Antibody variants against a bacterial JAB domain protein

The target is a bacterial JAB domain-containing protein, possibly a single domain of it, and the binder is an antibody Fv. None of these antibodies has been made or assayed, so every structure and binding effect is a prediction.

Target sequence: MVRLPRALAGEVIAHAREAAPLEACGVVGLREGRVERLARARNYSQTPQVHFTFTNPAPGARLGADDGYKLIMDYDRDGLDLGVYHSHPASPAYPSPTDRREMSQTWPDILQLVVSLRLGPDQPELFAYRIDSQGGVTQDELRIED

Starting antibody: VH: QVQLQESGPGLVKPSETLSLTCTVSGFTSSQYYSHWVRQAPGKGLEWLGVITPLLAIRYNTPFTSRLTISVDTSKNQFSLKLSSVTAADTAVYYCARTGLVGDGHWGQGTLVTVSS VL: EIVLTQSPDFQSVTPKEKVTITCRASQSVEDYLHWYQQKPDQSPKLLIKHASTLESGIPSRFSGSGSGTDFTLTINSLEAEDAATYYCQQTHSYPETFGQGTKLEIK

Computed backbone of the complex, before any changes:
């Protein structure tokens, strides 16, 4: 079970709305199953309508404050358990085949928050998953807290 | 063990309202989709509508004016009402529940006949 | 609305044969396509979810493949108990839709 403060759920949803029709993404930090903080990350994908990546294709570039790998390193240094989020502007709130392939290779077993706007921006769907090293998806129950 | 059971009258007169309830037991996830699907005799499956995990409701387009789907979470039940029925609404009605990862469970189905 | 078209509508088959059923979507459903088996007077039974994932308890002779618009259900060595009607279903977009069905009979 993942506990997510309503204000932070609101930040994820706002990012998804602002980025649409492109995928939003970001980094999540948890302590004892509760999301403590999260931050927007830059989507470096060349096909951001249907894909996200934190991988910067430019060699030697300085890492900005919105670099996903930098955020991951900072949150790990602060003792937080790691997660990621991303959005689907028009598809279900479930990891795509590409999401499953890439996450199983790079970050198996971490929290995956997926927000979908397929029902319109006023009816977002936000769910939590884990993706194992074989690409298997399991639900992680999500509780939004006030 | 997950079980779904449809209940309601098997015979409904034309122009009246068809009413069914699905009772669910053994389903352990708190996040799930609840569906109604029907099948006319000798025909294929027709999706009627869904209650999403966040309680949004979506109906198949031909039914938006006649169909009401509702939920009673305290009783682990969800219901269907279809108004102004005709013989074309004669079908086996199924309820189904799916989790977020597609683990779907179906009731046994109940035949509803619309006849004078 | 996404239309799913199955092929063939009907096939008479001999035990031990390989059977292939196709489902074509009118627009991409990614991998949000599922396969069901329905025997007479029974409710549908999920076989394959998300195009290719075998549901727990389903025999390994069943497999699924495809993504986007073109999908295939394969029964690698047909058994007599596999005589049934098979449906594809998409859950990418509302309204959810089913294919028209493919009926398999044993010769």
């Amino acid at each position: 079970m993942v506990r997510l403060p309503r204000a932070l759920a609101g930040e994820v949803i706002a990012h998804a709305r602002e980025a649409a029709p492109l995928e939003a993404c970001g980094v999540v930090g948890l302590r004892e199953g509760r999301v403590e903080r999260l931050a927007r990350a830059r989507n470096y994908s060349q096909t951001p309508q249907v894909h996200f990546t934190f991988t910067n294709p430019a060699p030697g570039a300085r890492l900005g404050a919105d670099d996903g790998y930098k955020l991951i390193m900072d949150y790990d240094r602060d003792g937080l358990d790691l997660g990621v989020y991303h959005s689907h502007p028009a598809s279900p709130a479930y990891p795509s085949p590409t999401d499953r392939r890439e996450m199983s290779q790079t970050w198996p077993d971490i929290l995956q928050l997926v927000v979908s706007l397929r029902l319109g921006p006023d009816q977002p769907e936000l769910f939590a998953y884990r993706i194992d090293s074989q690409g298997g998806v399991t639900q992680d129950e999500l509780r939004i807290e006030d | 063990q997950v079980q779904l059971q449809e209940s309601g009258p098997g015979l409904v007169k034309p122009s009246e309202t068809l009413s069914l309830t699905c009772t669910v037991s053994g389903f352990t996830s708190s996040q799930y989709y609840s569906h109604w699907v029907r099948q006319a005799p000798g025909k294929g499956l027709e999706w009627l509508g869904v209650i999403t995990p966040l309680l949004a409701i979506r109906y198949n387009t031909p039914f938006t004016s006649r169909l009401t789907i509702s939920v009673d979470t305290s009783k682990n039940q969800f219901s269907l009402k279809l108004s102004s029925v005709t013989a074309a609404d004669t079908a086996v009605y199924y309820c189904a529940r799916t989790g977020l990862v597609g683990d779907g469970h179906w009731g046994q189905g109940t035949l509803v006949t619309v006849s004078s | 609305e996404i239309v799913l078209t199955q092929s063939p509508d009907f096939q008479s088959v001999t035990p031990k044969e390989k059977v292939t059923i196709t489902c074509r979507a009118s627009q991409s459903v990614e991998d949000y396509l599922h396969w069901y088996q329905q025997k007479p007077d029974q409710s549908p039974k999920l076989l394959i979810k998300h195009a290719s994932t075998l549901e727990s308890g389903i025999p390994s002779r069943f497999s699924g493949s495809g993504s986007g618009t073109d999908f295939t259900l394969t029964i690698n060595s047909l058994e007599a108990e596999d005589a049934a009607t098979y449906y594809c279903q998409q859950t990418h977009s509302y309204p959810e839709t089913f294919g028209q069905g493919t009926k398999l009979e044993i010769k």

Numbering runs sequentially along each chain, without an antibody scheme. The target's site combines strands bearing Glu125, Phe127, Tyr129 and Gln139, loops bearing Pro92, Tyr94 and Arg118, and helical residues Pro97 and Arg100. Each variant is built on and compared with the current lead, initially the starting antibody.

Q: Heavy Leu100, in CDR-H3, rests against target Phe127, Tyr129 and Gln139. What does Leu100→Asn do?

A: Predicted affinity decreases. Asparagine hydrogen-bonds to target Ala93, Tyr129 and Gln139, but heavy Ser29 and Gln31 lose their bonds to Gln139. The new bonds may not repay those losses here.

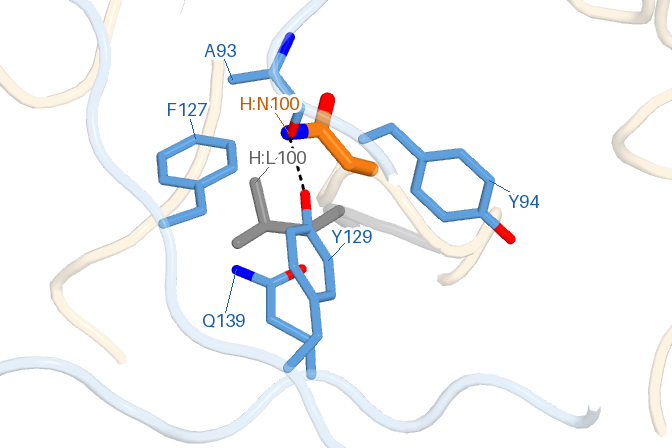
Heavy Leu100→Asn, old side chain gray and new orange, with target Ala93, Tyr94, Phe127, Tyr129 and Gln139 in blue. Throughout, dashed lines are the polar contacts of just the one model drawn; the discussion ignores those that don't recur across predictions.

Q: Light Tyr32, in CDR-L1, touches target Pro92 and Tyr94 and hydrogen-bonds to the latter's backbone. What about heavy Leu100→Asn/light Tyr32→Phe?

A: The pair is favored by the calculation and becomes the current lead. Phenylalanine keeps both ring contacts without the hydrogen bond, and light Glu30 gains a bond to target Ser91. Only the missing hydroxyl distinguishes this variant from the previous one, so its removal helps in this setting, perhaps by letting the loop settle differently.

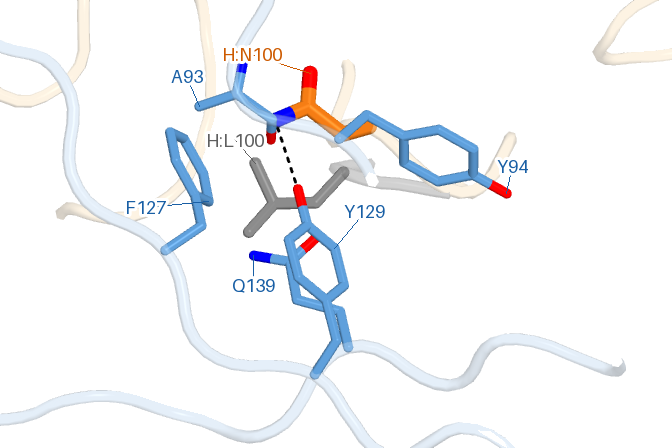
Heavy Leu100→Asn among target Ala93, Tyr94, Phe127, Tyr129 and Gln139.

Q: Light Asp31, in CDR-L1, touches target Pro97 and forms a salt bridge with Arg100. How does Asp31→Leu fare?

A: Predicted affinity is much lower. Leucine still meets Pro97, but apparently offers too little in exchange for the salt bridge.

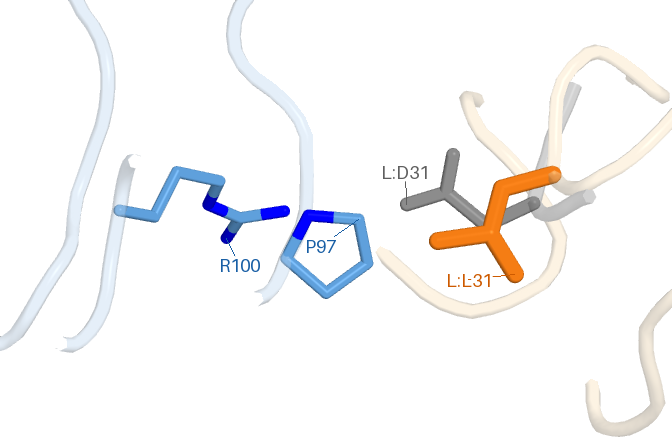
Light Asp31→Leu beside target Pro97 and Arg100.

Q: Heavy Leu54, in CDR-H2, grazes target Pro124, while light Phe32 lies against target Pro92 and Tyr94. What follows from heavy Leu54→Pro/light Phe32→Leu?

A: This is expected to be a far weaker binder. Light Leu32 loses target Pro92, and heavy Pro54 has no lasting contact. Losing the flat ring or constraining CDR-H2 with proline could each be responsible.

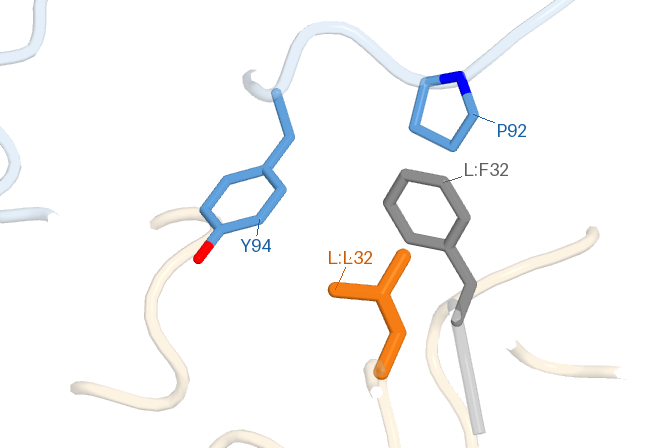
Light Phe32→Leu with target Pro92 and Tyr94.

Q: Light His92, in CDR-L3, shares target Pro92 with light Phe32 and bonds through its backbone to target Arg118. What of light Phe32→Met/His92→Ala?

A: The calculation strongly disfavors it. No reliable binding arrangement emerges, so new contacts cannot be described. Removing both rings around Pro92 may be the cause, though neither substitution is isolated.

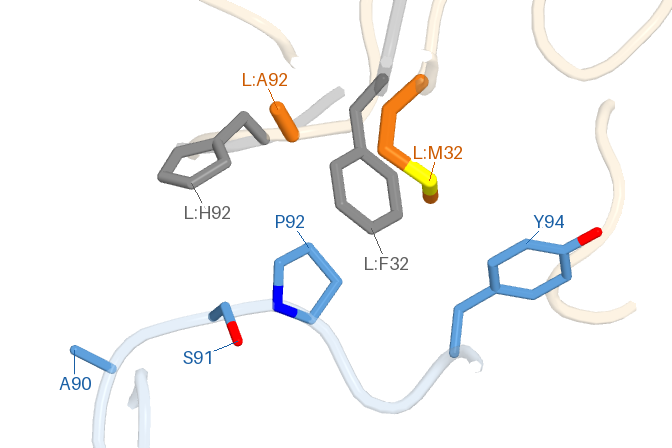
Light Phe32→Met/His92→Ala near target Ala90, Ser91, Pro92 and Tyr94.

Q: Light Val29, in CDR-L1, has no persistent contact with the target. What happens with Val29→Ile?

A: Predicted affinity is about the same, and the current lead stays. Isoleucine also stays clear of the target, which probably explains the indifference.

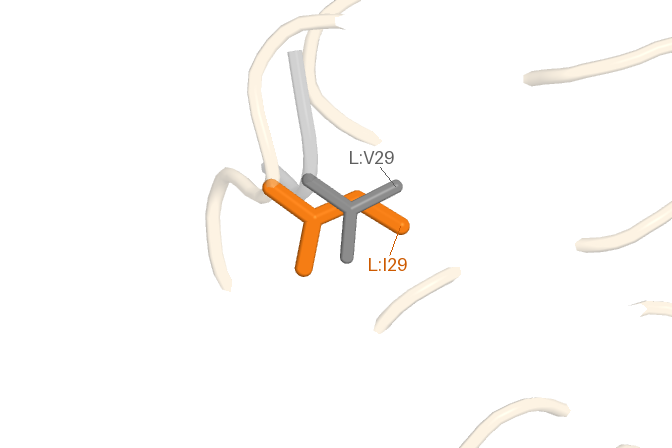
Light Val29→Ile, with no target residue close enough to draw.

Q: Heavy Arg58, in CDR-H2, hydrogen-bonds to target Gln123 and the backbone of Leu119, and light Phe32 meets target Pro92 and Tyr94. How does heavy Arg58→Thr/light Phe32→Tyr compare?

A: It is computed to be roughly neutral and is not kept. Threonine touches Leu119 but loses both bonds, while tyrosine regains its bond to the target Tyr94 backbone. Heavy Thr52 and Leu54 also gain packing, so gains and losses may cancel.

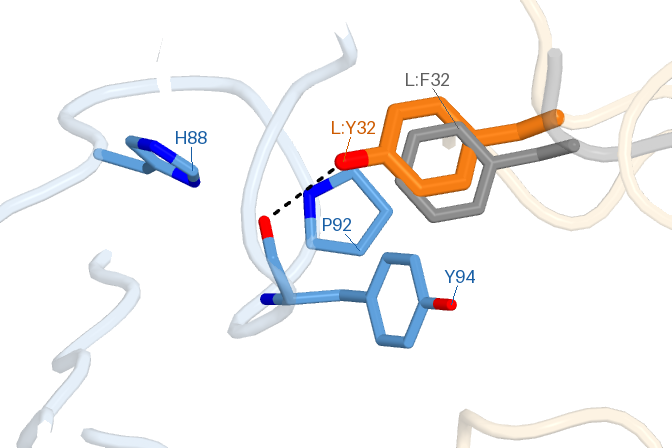
Light Phe32→Tyr with target His88, Pro92 and Tyr94.

Q: In CDR-H1, heavy Gln31 and Tyr33 both touch target Phe127, and Tyr33 hydrogen-bonds to target Glu125. What does Gln31→Glu/Tyr33→Glu do?

A: Predicted affinity decreases sharply, and the modelled complex is too uncertain to read. Two added negative charges near target Glu125 and Glu141 plausibly cause repulsion, although the lost ring could matter too.

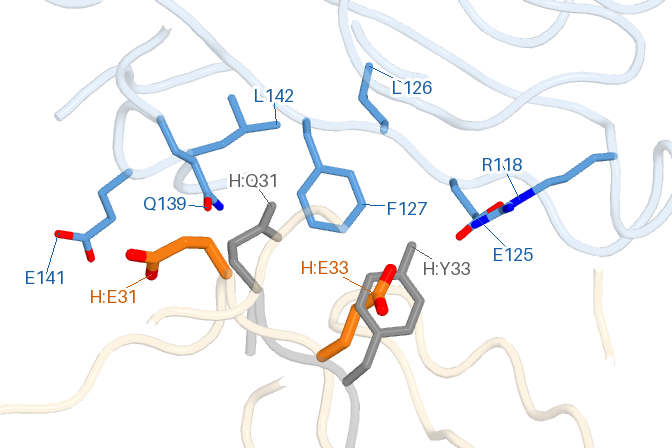
Heavy Gln31→Glu/Tyr33→Glu with target residues including Glu125, Phe127, Gln139 and Glu141.

Q: Heavy Leu54 only brushes target Pro124. What about Leu54→Thr?

A: The variant is expected to be a stronger binder and becomes the current lead. Threonine brushes Pro124 just as lightly, while heavy Ser30 gains hydrogen bonding to target Glu141. A small polar side chain may suit this edge position better than a little-used hydrophobic one.

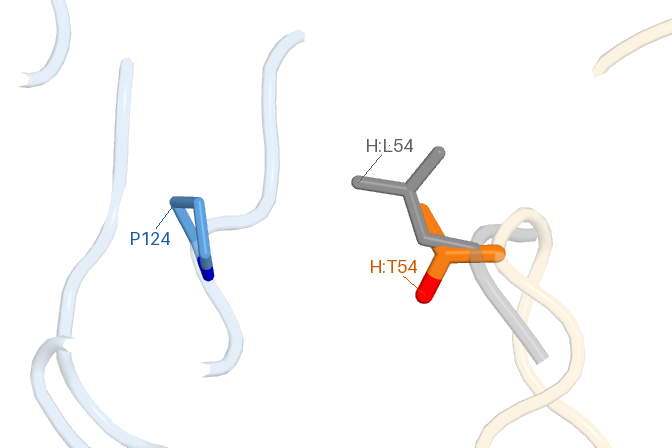
Heavy Leu54→Thr beside target Pro124.

Q: Heavy Asp103, in CDR-H3, makes no regular contact with the target. How does Asp103→Glu fare?

A: Predicted affinity is essentially unchanged, so aspartate stays. Heavy Val101 picks up target Val137, but glutamate keeps the same charge and still finds no partner, which may be why little changes.

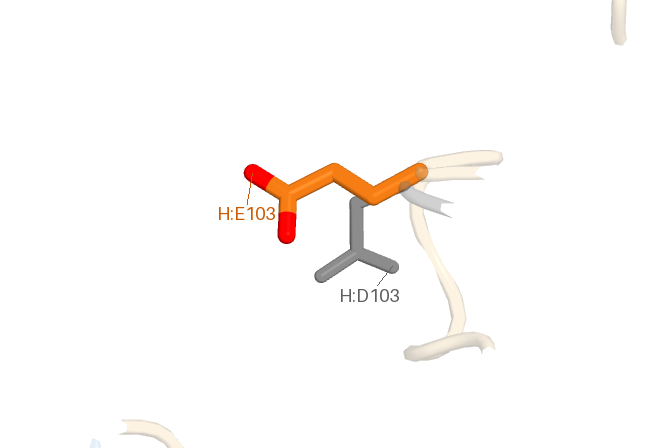
Heavy Asp103→Glu, with no target residue in drawing range.

Q: Its neighbor, heavy Gly104, also lacks a partner on the target. What follows from Gly104→Asp?

A: Predicted affinity increases, making this the current lead. Aspartate does not engage the target, but heavy Gln31 and Asn100 gain hydrogen bonds to target Gln139, and heavy Val101 meets target Val137, while some CDR-H1 contacts lapse. The effect seems indirect, as replacing flexible glycine may steady CDR-H3.

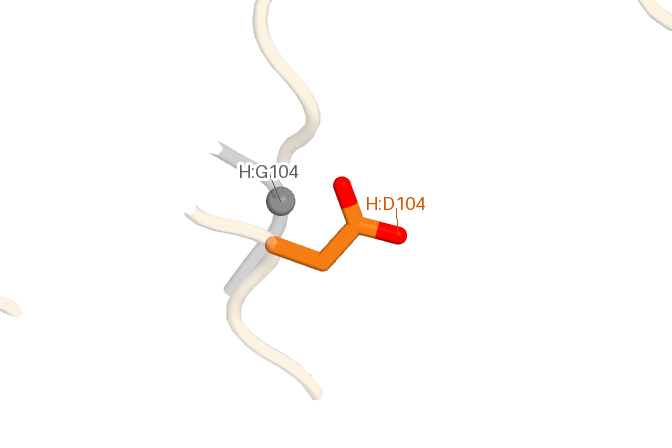
Heavy Gly104→Asp, with no target residue near enough to show.

Q: Heavy Tyr33 bonds to target Glu125, whereas heavy Thr52, in CDR-H2, has no consistent contact. What of Tyr33→Ala/Thr52→Ser?

A: The pair is computed to be highly unfavorable. Neither new residue holds the target, and heavy Asn100 loses its bond to target Gln139. Removing tyrosine is the likelier cause, though serine may contribute.

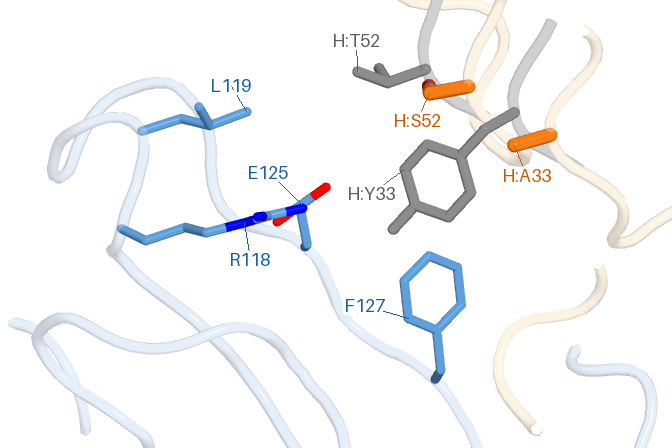
Heavy Tyr33→Ala/Thr52→Ser with target Arg118, Leu119, Glu125 and Phe127.

Q: Light His50, in CDR-L2, leans on target Tyr94. What does His50→Ile do?

A: Predicted affinity is lower. Isoleucine still touches that tyrosine, but heavy Gln31 and Asn100 lose bonds to target Gln139. A branched side chain may fit the aromatic ring less well than flat histidine.

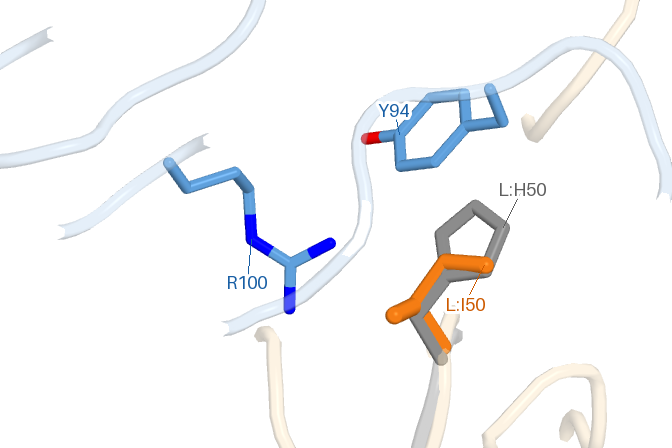
Light His50→Ile near target Tyr94 and Arg100.

Q: And light His50→Glu, at the same contact with target Tyr94?

A: A much weaker binder is expected. The contact persists, but bonds from heavy Asn100 to target Tyr129 and from light Glu30 to target Ser91 disappear. Glutamate also lacks a ring, and partly burying its charge probably adds a cost.

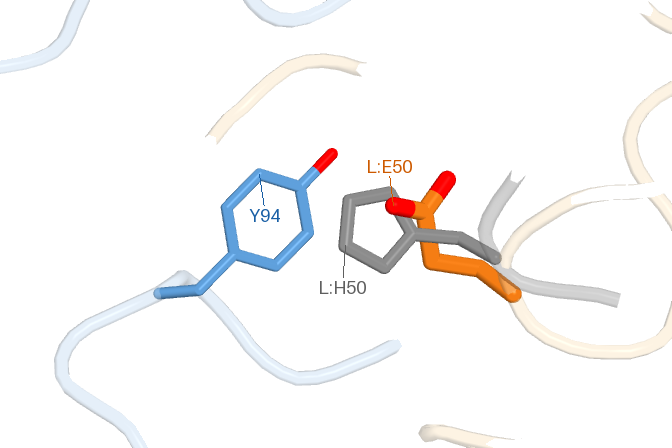
Light His50→Glu beside target Tyr94.

Q: Heavy Gln31 touches target Phe127 and bonds to target Gln139. How does Gln31→Asn compare?

A: The calculation has no clear preference, and glutamine stays. Asparagine rests on Gln139 and bonds to the backbone of target Asp140, so the shorter amide seems to trade one set of contacts for another.

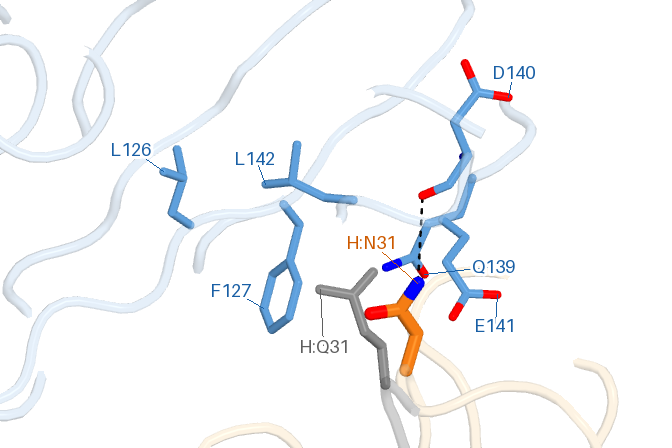
Heavy Gln31→Asn with target residues including Phe127, Gln139 and Asp140.

Q: Light Asp31 still meets target Pro97 and pairs with target Arg100. What happens with Asp31→Trp?

A: Predicted affinity holds about level, and the current lead stands. The salt bridge goes, as does light Thr91's backbone bond to target Arg118, but tryptophan covers target Ser96 and Pro97. Its broad ring may compensate where leucine could not.

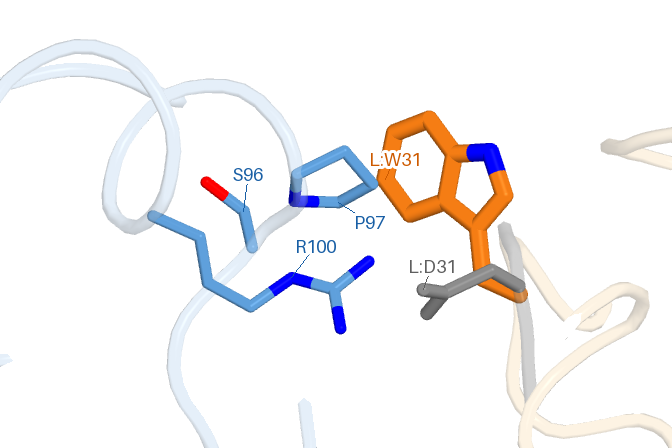
Light Asp31→Trp with target Ser96, Pro97 and Arg100.

The best design overall carries heavy Leu54→Thr/Leu100→Asn/Gly104→Asp and light Tyr32→Phe. Its predicted affinity is far higher than the starting antibody's, and its interface is modelled with confidence.

Final antibody: VH: QVQLQESGPGLVKPSETLSLTCTVSGFTSSQYYSHWVRQAPGKGLEWLGVITPTLAIRYNTPFTSRLTISVDTSKNQFSLKLSSVTAADTAVYYCARTGNVGDDHWGQGTLVTVSS VL: EIVLTQSPDFQSVTPKEKVTITCRASQSVEDFLHWYQQKPDQSPKLLIKHASTLESGIPSRFSGSGSGTDFTLTINSLEAEDAATYYCQQTHSYPETFGQGTKLEIK

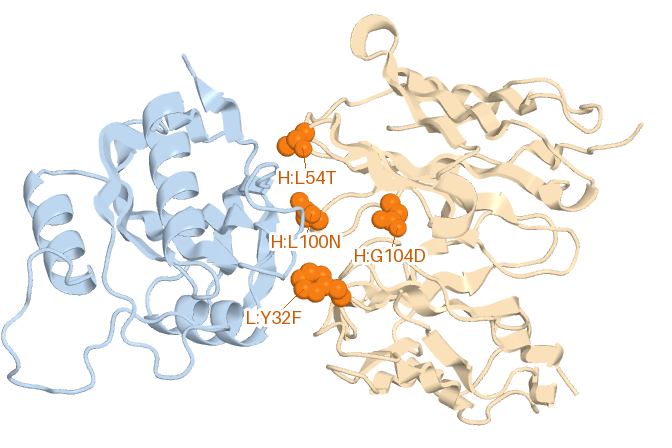
The final complex, target pale blue and antibody pale orange, with side chains that differ from the start as orange spheres.

On the target's strands, the predictions favor heavy Tyr33 bonding to Glu125, heavy Pro53 against Phe127, and heavy Val101 against Tyr129 and Val137. Either amide serves at heavy position 31, while heavy Asn100 is favored here only together with light Phe32. At the margins, they prefer small, polar heavy Thr54, and heavy Asp104 over glycine.

Around target Pro92 and Tyr94, they favor rings at light positions 32, 50 and 92, with the clearest evidence at 50. Light Thr91, His92 and Tyr94 hold target Arg118 through hydrogen bonds, and light position 31 accepts either a salt-bridging aspartate or a broad tryptophan. The predictions argue against leucine there, against exchanging interface rings for nonaromatic side chains, and against a pair of glutamates in CDR-H1 near the target's acidic residues.